Interviewer: What surface does this 94-residue minibinder cover on its target, a nuclear transport factor 2 family protein from a Chloroflexota bacterium?

The target sequence is: MTQTNMVTVLDHIHAMRRRDFDDIPHRLHPDVVHQGVLDDLICVDRDQVLGNMLGSLETTEFGIERLELIDAGERVVVGLGGPRFRDVPYVPLLGQIYIVYTLRDDRIVRMDDYLTRAEALTAAGATSPDWI

The starting binder is: SIEEILEALNGNDALLYALPEDKKLDILEFLYDQFKKNKGKPFPQWFLRIQMARVMVALPLEDAEEFFEKKSKTADPVELKALKSIYSFKLKHQ

Predicted starting complex, target first:
Amino acid sequence: MTQTNMVTVLDHIHAMRRRDFDDIPHRLHPDVVHQGVLDDLICVDRDQVLGNMLGSLETTEFGIERLELIDAGERVVVGLGGPRFRDVPYVPLLGQIYIVYTLRDDRIVRMDDYLTRAEALTAAGATSPDWI
Amino acid sequence: SIEEILEALNGNDALLYALPEDKKLDILEFLYDQFKKNKGKPFPQWFLRIQMARVMVALPLEDAEEFFEKKSKTADPVELKALKSIYSFKLKHQ
């Protein structure tokens, strides 16, 4: 039985919250890339993706106040509410970010960041978003 | 600090519109300089860079287009990349 894409993404988020450096790479495809909200915020290969994730775990806290997951087939839309890092203050307009995870071979092959739920849903091709 | 400025201004349209024009221009110059210096790495700095871009494009400043045009005429390759990133963000989020 293949693991559902929703479970893969949720497990990835849990691994990040646990700071489980040994577990995080297991869910990343060899070709993984990450496109941020700004055009020049990009990780073009797996080494850059991992380096950026490890950098995000250097703080003493990685908190998420709200978590929304929406099944879009080969993509999963995630809303992260209230991320906290020691070096970056939480502000209301940046207190929520949406990430579209694209999966291939049961591993994350792309992450694309959006400021709004509507942008993320459109990018994911979602027509009937549901919480699972 | 930059974090304090961003926290006060981000999402506060009333404050942005209430600022005198010379203060808005001073803020724009400051944020532009900070944006150039902040390459967005490691990942937590992505949020800071995004916040800077959001405030810069939200400032209701009559001379904003002139400001960015002047910067583009003297930009080195690194600065030009930063300007293109701000401009692309403005088009997407206006």

Designer: It mainly covers loops, one with acidic residues among aliphatic ones and another rich in hydrophobic side chains, plus a polar stretch of helix. The binder's helices 4 and 6 make most of the contact. None of these binders has been made or tested, so structures and outcomes alike are predictions.

Interviewer: Round 1 changes the binder's F to L at position 43, Q to M at 45, Q to L at 51 and F to M at 89. Is it stronger or weaker than the start?

Designer: Weaker, by prediction. On helix 4, F43 rests against the target's H34, N52, S56 and F85, whereas L43 only grazes the target helix. M45 finds no lasting partner, L51 extends its hydrophobic contacts, and M89 keeps the old ones. Losing the ring at 43 is a plausible cause, though it isn't isolated.

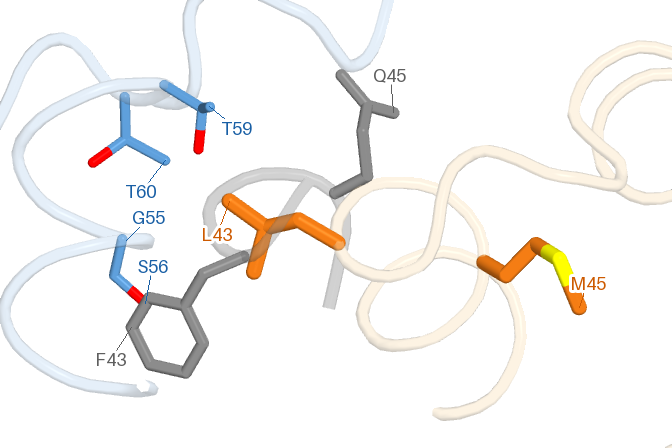
F to L at position 43 and Q to M at 45 near target G55, S56 and T59, with the old binder laid onto the new pose, old side chains gray, new ones orange and target residues blue. The close-ups each come from a single predicted structure, whose polar contacts are dashed; the text counts only contacts that most of the models share.

Interviewer: If round 2 makes E to L at position 7 and W to F at 46, do we lose affinity?

Designer: No, predicted affinity is kept. W46 spans the target's H34, G36, L41, I42, C43 and N52, while the smaller F46 retains only L41. On helix 1, L7 gains the target's P92, which may compensate. The start remains the current lead.

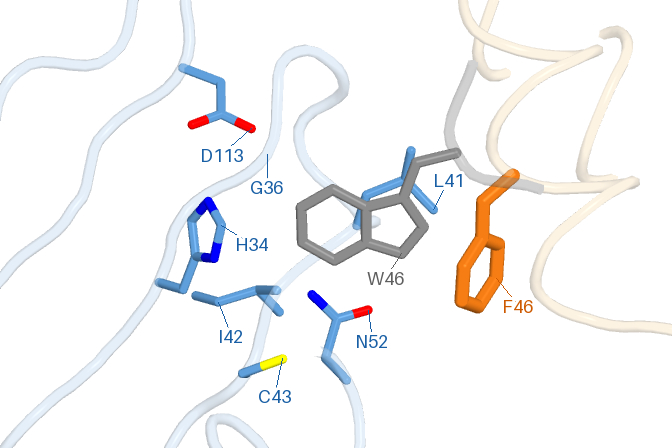
W to F at position 46, with target H34, G36, L41, I42, C43 and N52.

Interviewer: Does round 3, F to S at position 47 and H to Y at 93, enhance affinity?

Designer: No, it is predicted to be greatly diminished. F47 lies against the target's F85, V88 and I97, and H93 against its L115. A small, polar serine would probably cover that first patch poorly, but the variant can't be placed reliably, so its contacts are unknown.

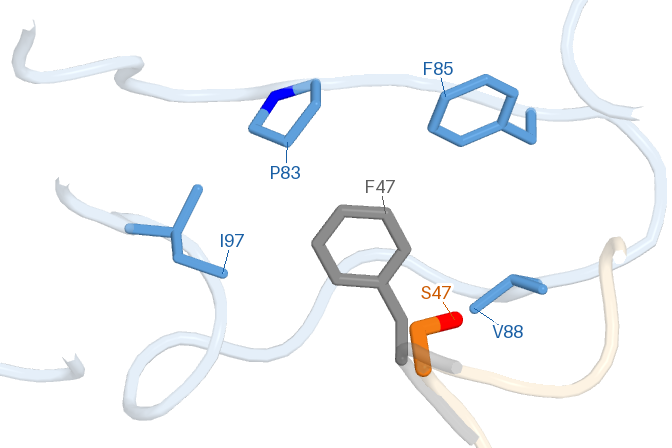
F to S at position 47, laid onto the earlier design's pose beside target F85, V88 and I97.

Interviewer: Is the binder worse after round 4, F to H at position 43 and P to I at 44?

Designer: No, it is predicted to bind better. H43 keeps a ring against the target's polar helix, hydrogen bonding to N52 and touching G55 and S56. Where P44 meets the target's S56 and F85, I44 meets F85 and V88. Each seems to match its surroundings, polar at 43 and hydrophobic at 44. Both edits carry forward into the current lead.

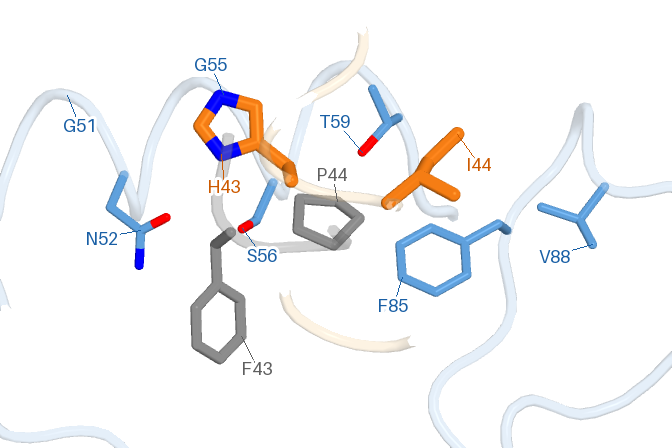
F to H at position 43 and P to I at 44, with target N52, G55, S56, F85 and V88.

Interviewer: Suppose round 5 brings L to V at position 6, F to V at 47, R to I at 54 and K to Y at 81. Is that a poorer binder?

Designer: Yes, a far poorer one, as modelled. R54 hydrogen bonds to the backbone of the target's Q96, which isoleucine's side chain cannot do. V47 keeps the target's F85 but loses L93, V6 moves from its L94 to Y90, and Y81 stays against its D40. The lost bond and reduced packing may both matter.

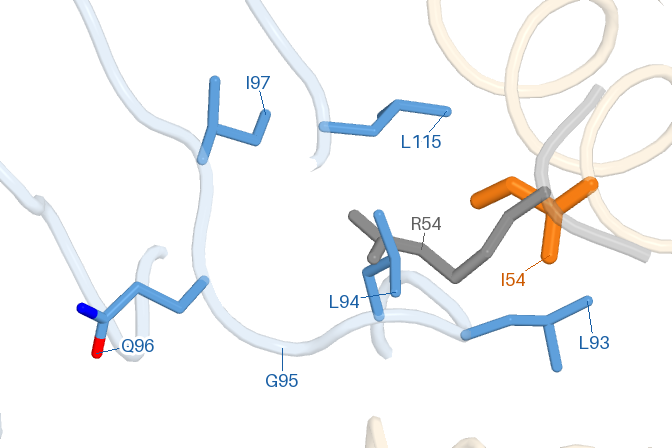
R to I at position 54, with target L94, G95, Q96 and L115.

Interviewer: Can I order round 6, L to H at position 6 and I to K at 44, without worrying about losing binding?

Designer: No, binding is expected to drop. H6 leaves the target's L94 to hydrogen bond with the backbone of its Y90. K44 forms a salt bridge with the target's D87 but loses F85. Polar groups pay to shed water, so these bonds may not repay the hydrophobic contact given up.

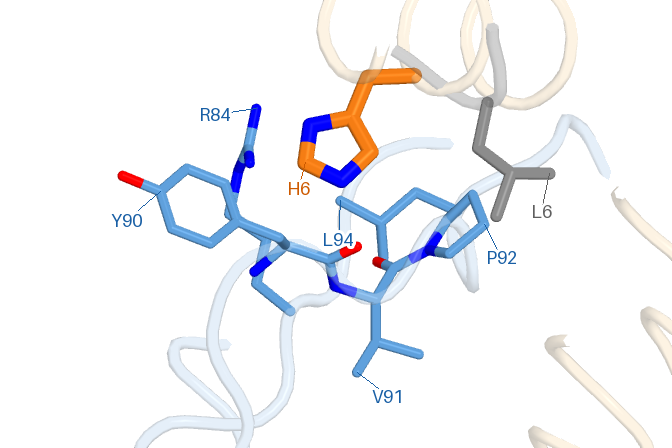
L to H at position 6, with target Y90 and L94.

Interviewer: Round 7 has E to I at position 7, D to E at 13, Q to M at 34 and F to S at 89. Stronger or weaker than the current lead?

Designer: Weaker in the prediction. On helix 6, F89 covers the target's V37, L38 and L115, while serine just brushes L38. M34 sits more loosely on the target's Y90 than Q34 does, and positions 7 and 13 remain marginal. Uncovering the aliphatic patch is my likeliest explanation.

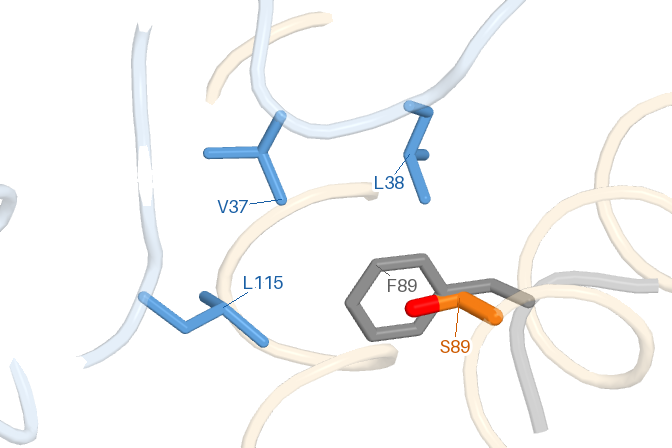
F to S at position 89, with target V37, L38 and L115.

Interviewer: If round 8 makes L to I at position 6 and L to D at 48, does affinity fall?

Designer: No, computed affinity holds. L48 has no steady partner, whereas D48 hydrogen bonds to the target's Y90. I6 trades the target's L94 for Y90 and L93. However, the binder's I44 loses its hydrophobic contacts, perhaps cancelling the gains. Neither edit is kept.

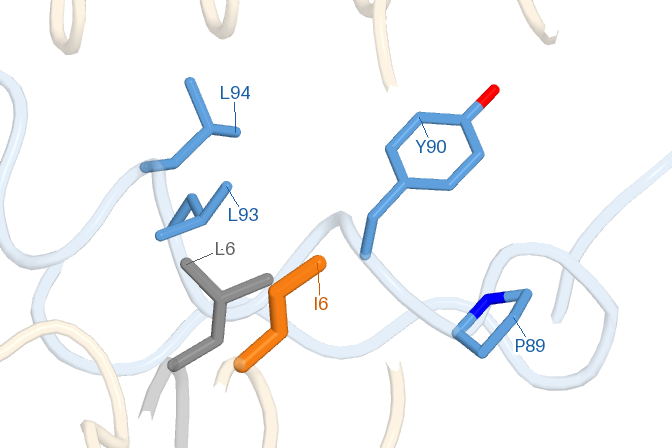
L to I at position 6, with target Y90, L93 and L94.

Interviewer: Does round 9, H to F at position 43 and F to Q at 47, show enhanced affinity?

Designer: No, predicted affinity is comparable, and the current lead stands. F43 gives up the hydrogen bond to the target's N52 but spreads onto T59, T60 and F85. Q47 still touches the target's F85, though not L93. Broader packing at 43 may offset the losses, and in this pairing 47 needn't be aromatic.

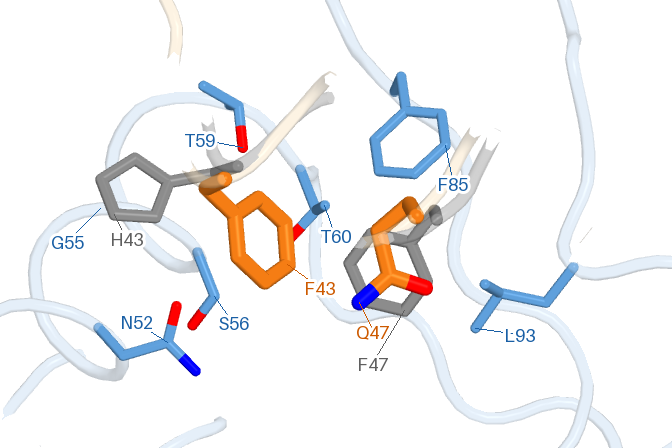
H to F at position 43 and F to Q at 47, with target N52, T59, T60, F85 and L93.

Interviewer: Is binding worse after round 10, with D to E at position 13, F to Q at 30, R to F at 54 and K to R at 81?

Designer: Yes, it is predicted to be worse. F54 touches the target's L94 and L115 but lacks the bond to its Q96 backbone, and Q30 loses its hold on target Y90. E13 stays peripheral. R81 adds a salt bridge to the target's D40, apparently too little to compensate.

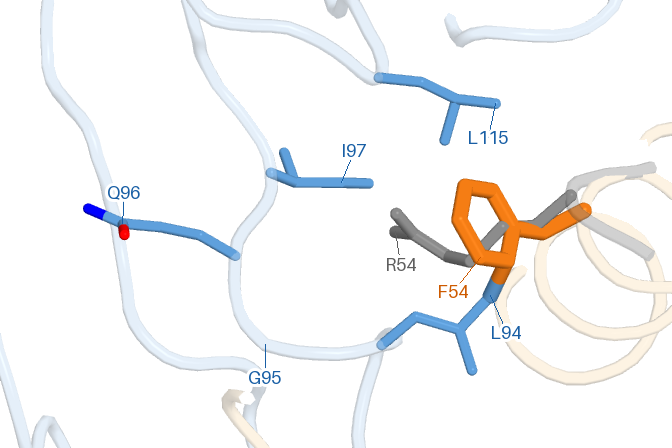
R to F at position 54, with target L94, Q96 and L115.

Interviewer: Suppose round 11 puts in F to Y at positions 30 and 89. Would the binder become poorer?

Designer: No, it is modelled as about as good as before. Y89 covers the target's V37, L38 and L115 just as phenylalanine does, so the hydroxyl seems to fit. On helix 3, position 30 shifts from the target's Y90 to V91. The current lead is unchanged.

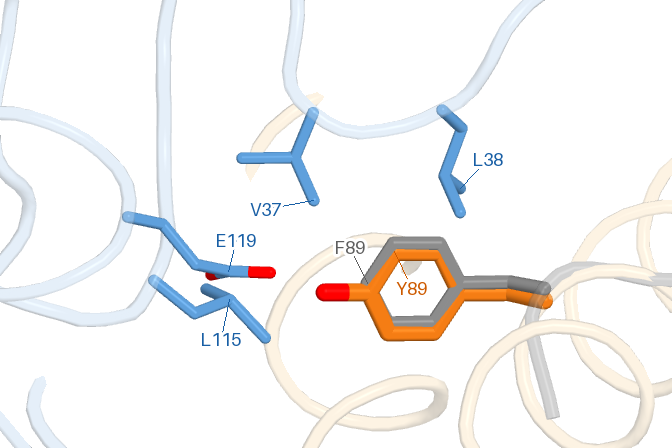
F to Y at position 89, with target V37, L38, L115 and E119.

Interviewer: Can I order round 12, F to Y at position 30 and Q to A at 34, without sacrificing binding?

Designer: Yes, binding is expected to hold steady. Both old residues lean on the target's Y90, while Y30 only skims its P89 and A34 its V88. That suggests these helix 3 contacts contribute little. The edits aren't carried forward.

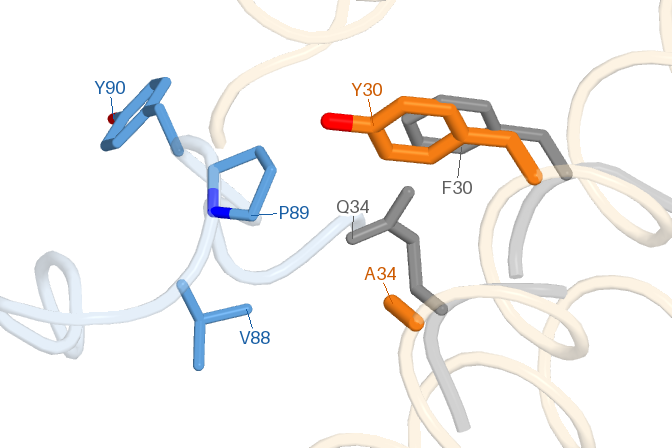
F to Y at position 30 and Q to A at 34, with target V88, P89 and Y90.

Interviewer: Round 13 makes E to G at position 3, H to N at 43, A to N at 53 and K to V at 92. Stronger or weaker?

Designer: Much weaker, by prediction. V92 loses lysine's salt bridge to the target's D39. G3 scarcely reaches the target's Y90, and glycine can destabilize a helix. N53 puts a polar group against the target's L38. N43 hydrogen bonds to the target's N52 and S56, yet that doesn't rescue the set. The blame can't be assigned to one edit.

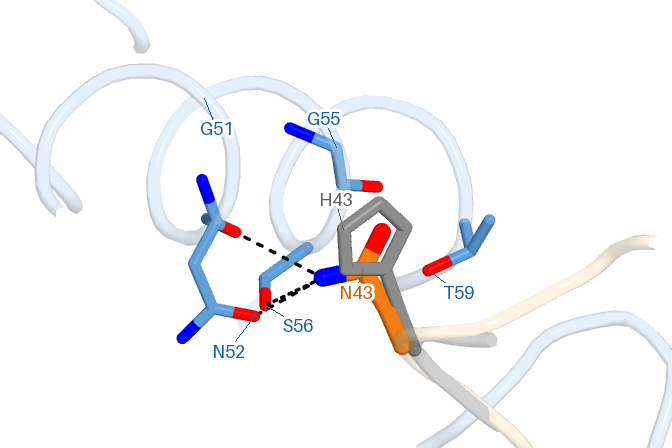
H to N at position 43, with target N52, G55 and S56.

Interviewer: If round 14 makes W to M at position 46 and R to F at 49, do we lose affinity?

Designer: Yes, predicted affinity falls sharply. M46 keeps the target's L41 but loses G36 and C43. F49 still lies on the target's L38 and L41, but sets an uncharged ring against D40, where arginine makes a salt bridge. Since round 2 tolerates reduced contact at 46, I suspect 49, although the accompanying edits differ.

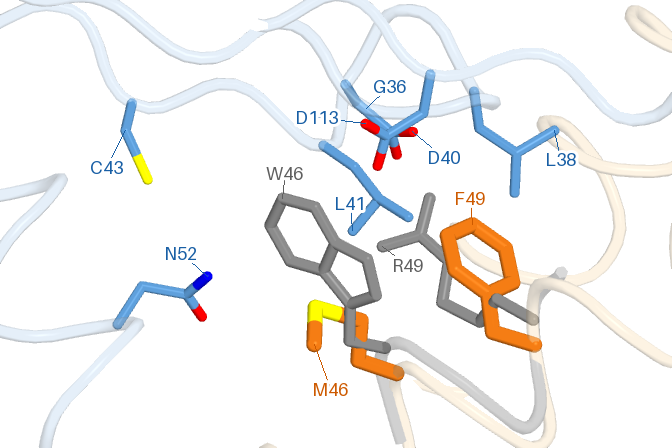
W to M at position 46 and R to F at 49, with target G36, L38, D40, L41 and C43.

Interviewer: Round 15 combines L to Y at position 31, F to I at 47, I to V at 50 and F to Y at 89. Is affinity enhanced?

Designer: Yes, it is computed to be enhanced. Y31 reaches the target's V91, where leucine has no steady contact. The smaller I47 and V50 keep only the target's F85 and V37 respectively, and Y89 retains its patch. Elsewhere, the binder's E7 hydrogen bonds to target Y90, and its L48 meets target F85. Trimming helix 4 may let the surfaces settle together differently, but no edit earns the credit alone. All four join the current lead.

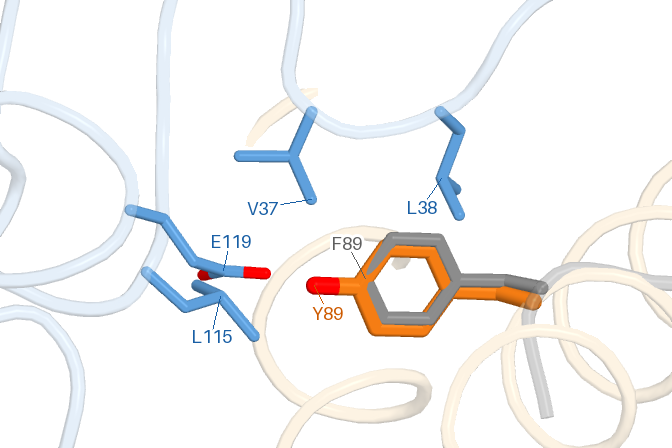
F to Y at position 89, beside target V37, L38, L115 and E119.

Interviewer: Is the binder worse after round 16, N to V at position 10 and R to K at 49?

Designer: No, it is predicted to bind about the same. Lysine, also long and positive, preserves the salt bridge to the target's D40 and the contact with L38 and L41. V10, in a binder loop, picks up the target's P92 without evident benefit. Neither is adopted.

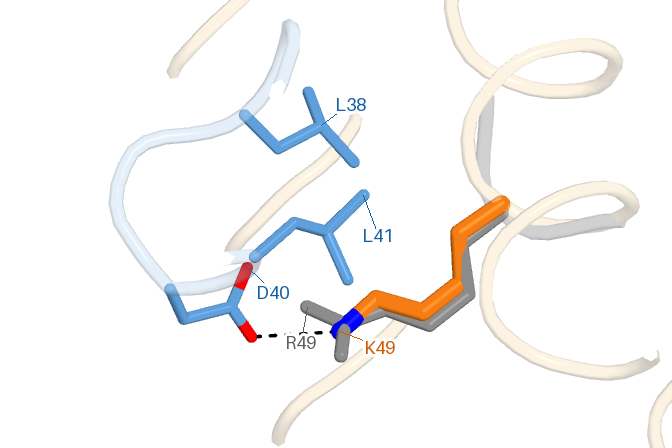
R to K at position 49, with target L38, D40 and L41.

Interviewer: Suppose round 17 brings E to K at position 3, E to L at 7, R to Q at 49 and K to L at 81. Would it be a poorer binder?

Designer: No, about as good, as modelled. Q49 replaces the salt bridge to the target's D40 with a hydrogen bond and keeps L38 and L41, so a neutral donor may suffice. K3 and L7 move from the target's Y90 to P92, and L81 stays against its D40. The current lead stands.

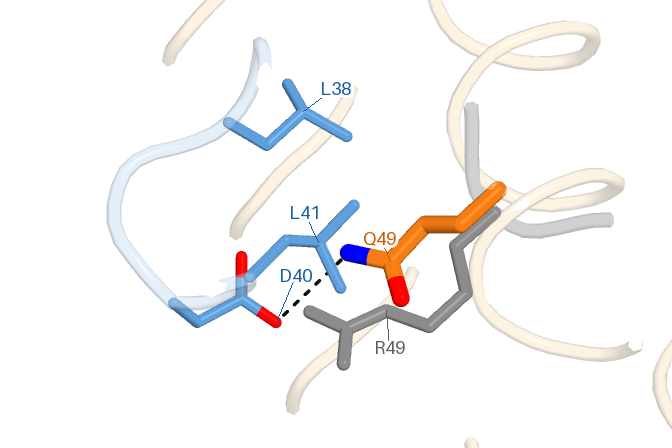
R to Q at position 49, with target L38, D40 and L41.

Interviewer: Which design is best overall?

Designer: The one from round 15, predicted to bind far better than the start. It carries Y31, H43, I44, I47, V50 and Y89, and its interface is modelled with confidence.

Its sequence is: SIEEILEALNGNDALLYALPEDKKLDILEFYYDQFKKNKGKPHIQWILRVQMARVMVALPLEDAEEFFEKKSKTADPVELKALKSIYSYKLKHQ

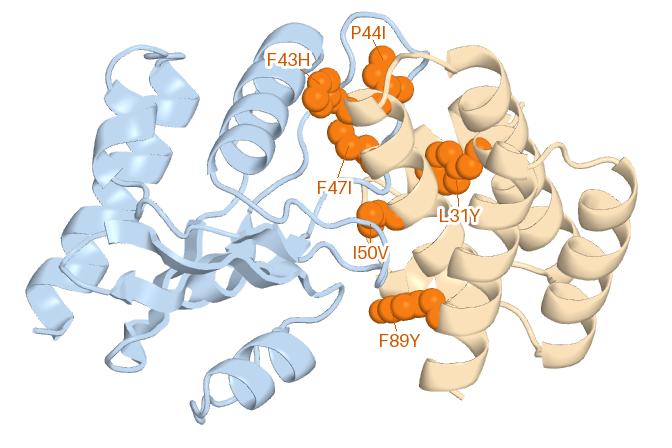
The whole final complex, with the target pale blue, the binder pale orange and side chains that differ from the start as orange spheres.

Interviewer: What does this target want from a binder?

Designer: Helices 4 and 6 carry the interface, though grouped edits make each preference an inference. On helix 4, the predictions favor histidine or phenylalanine at 43, a hydrophobic residue at 44 and an aromatic at 46. Isoleucine at 47 and valine at 50 do well together with tyrosines at 31 and 89. They also favor a long hydrogen bond donor at 49 for target D40, and arginine at 54 for the target's Q96 backbone. On helix 6, they favor an aromatic at 89 over target V37, L38 and L115, and lysine at 92 for target D39.

They disfavor designs with serine or valine at 47, serine at 89 or lysine at 44, and those that replace the polar partners at 49, 54 or 92 with hydrophobic side chains.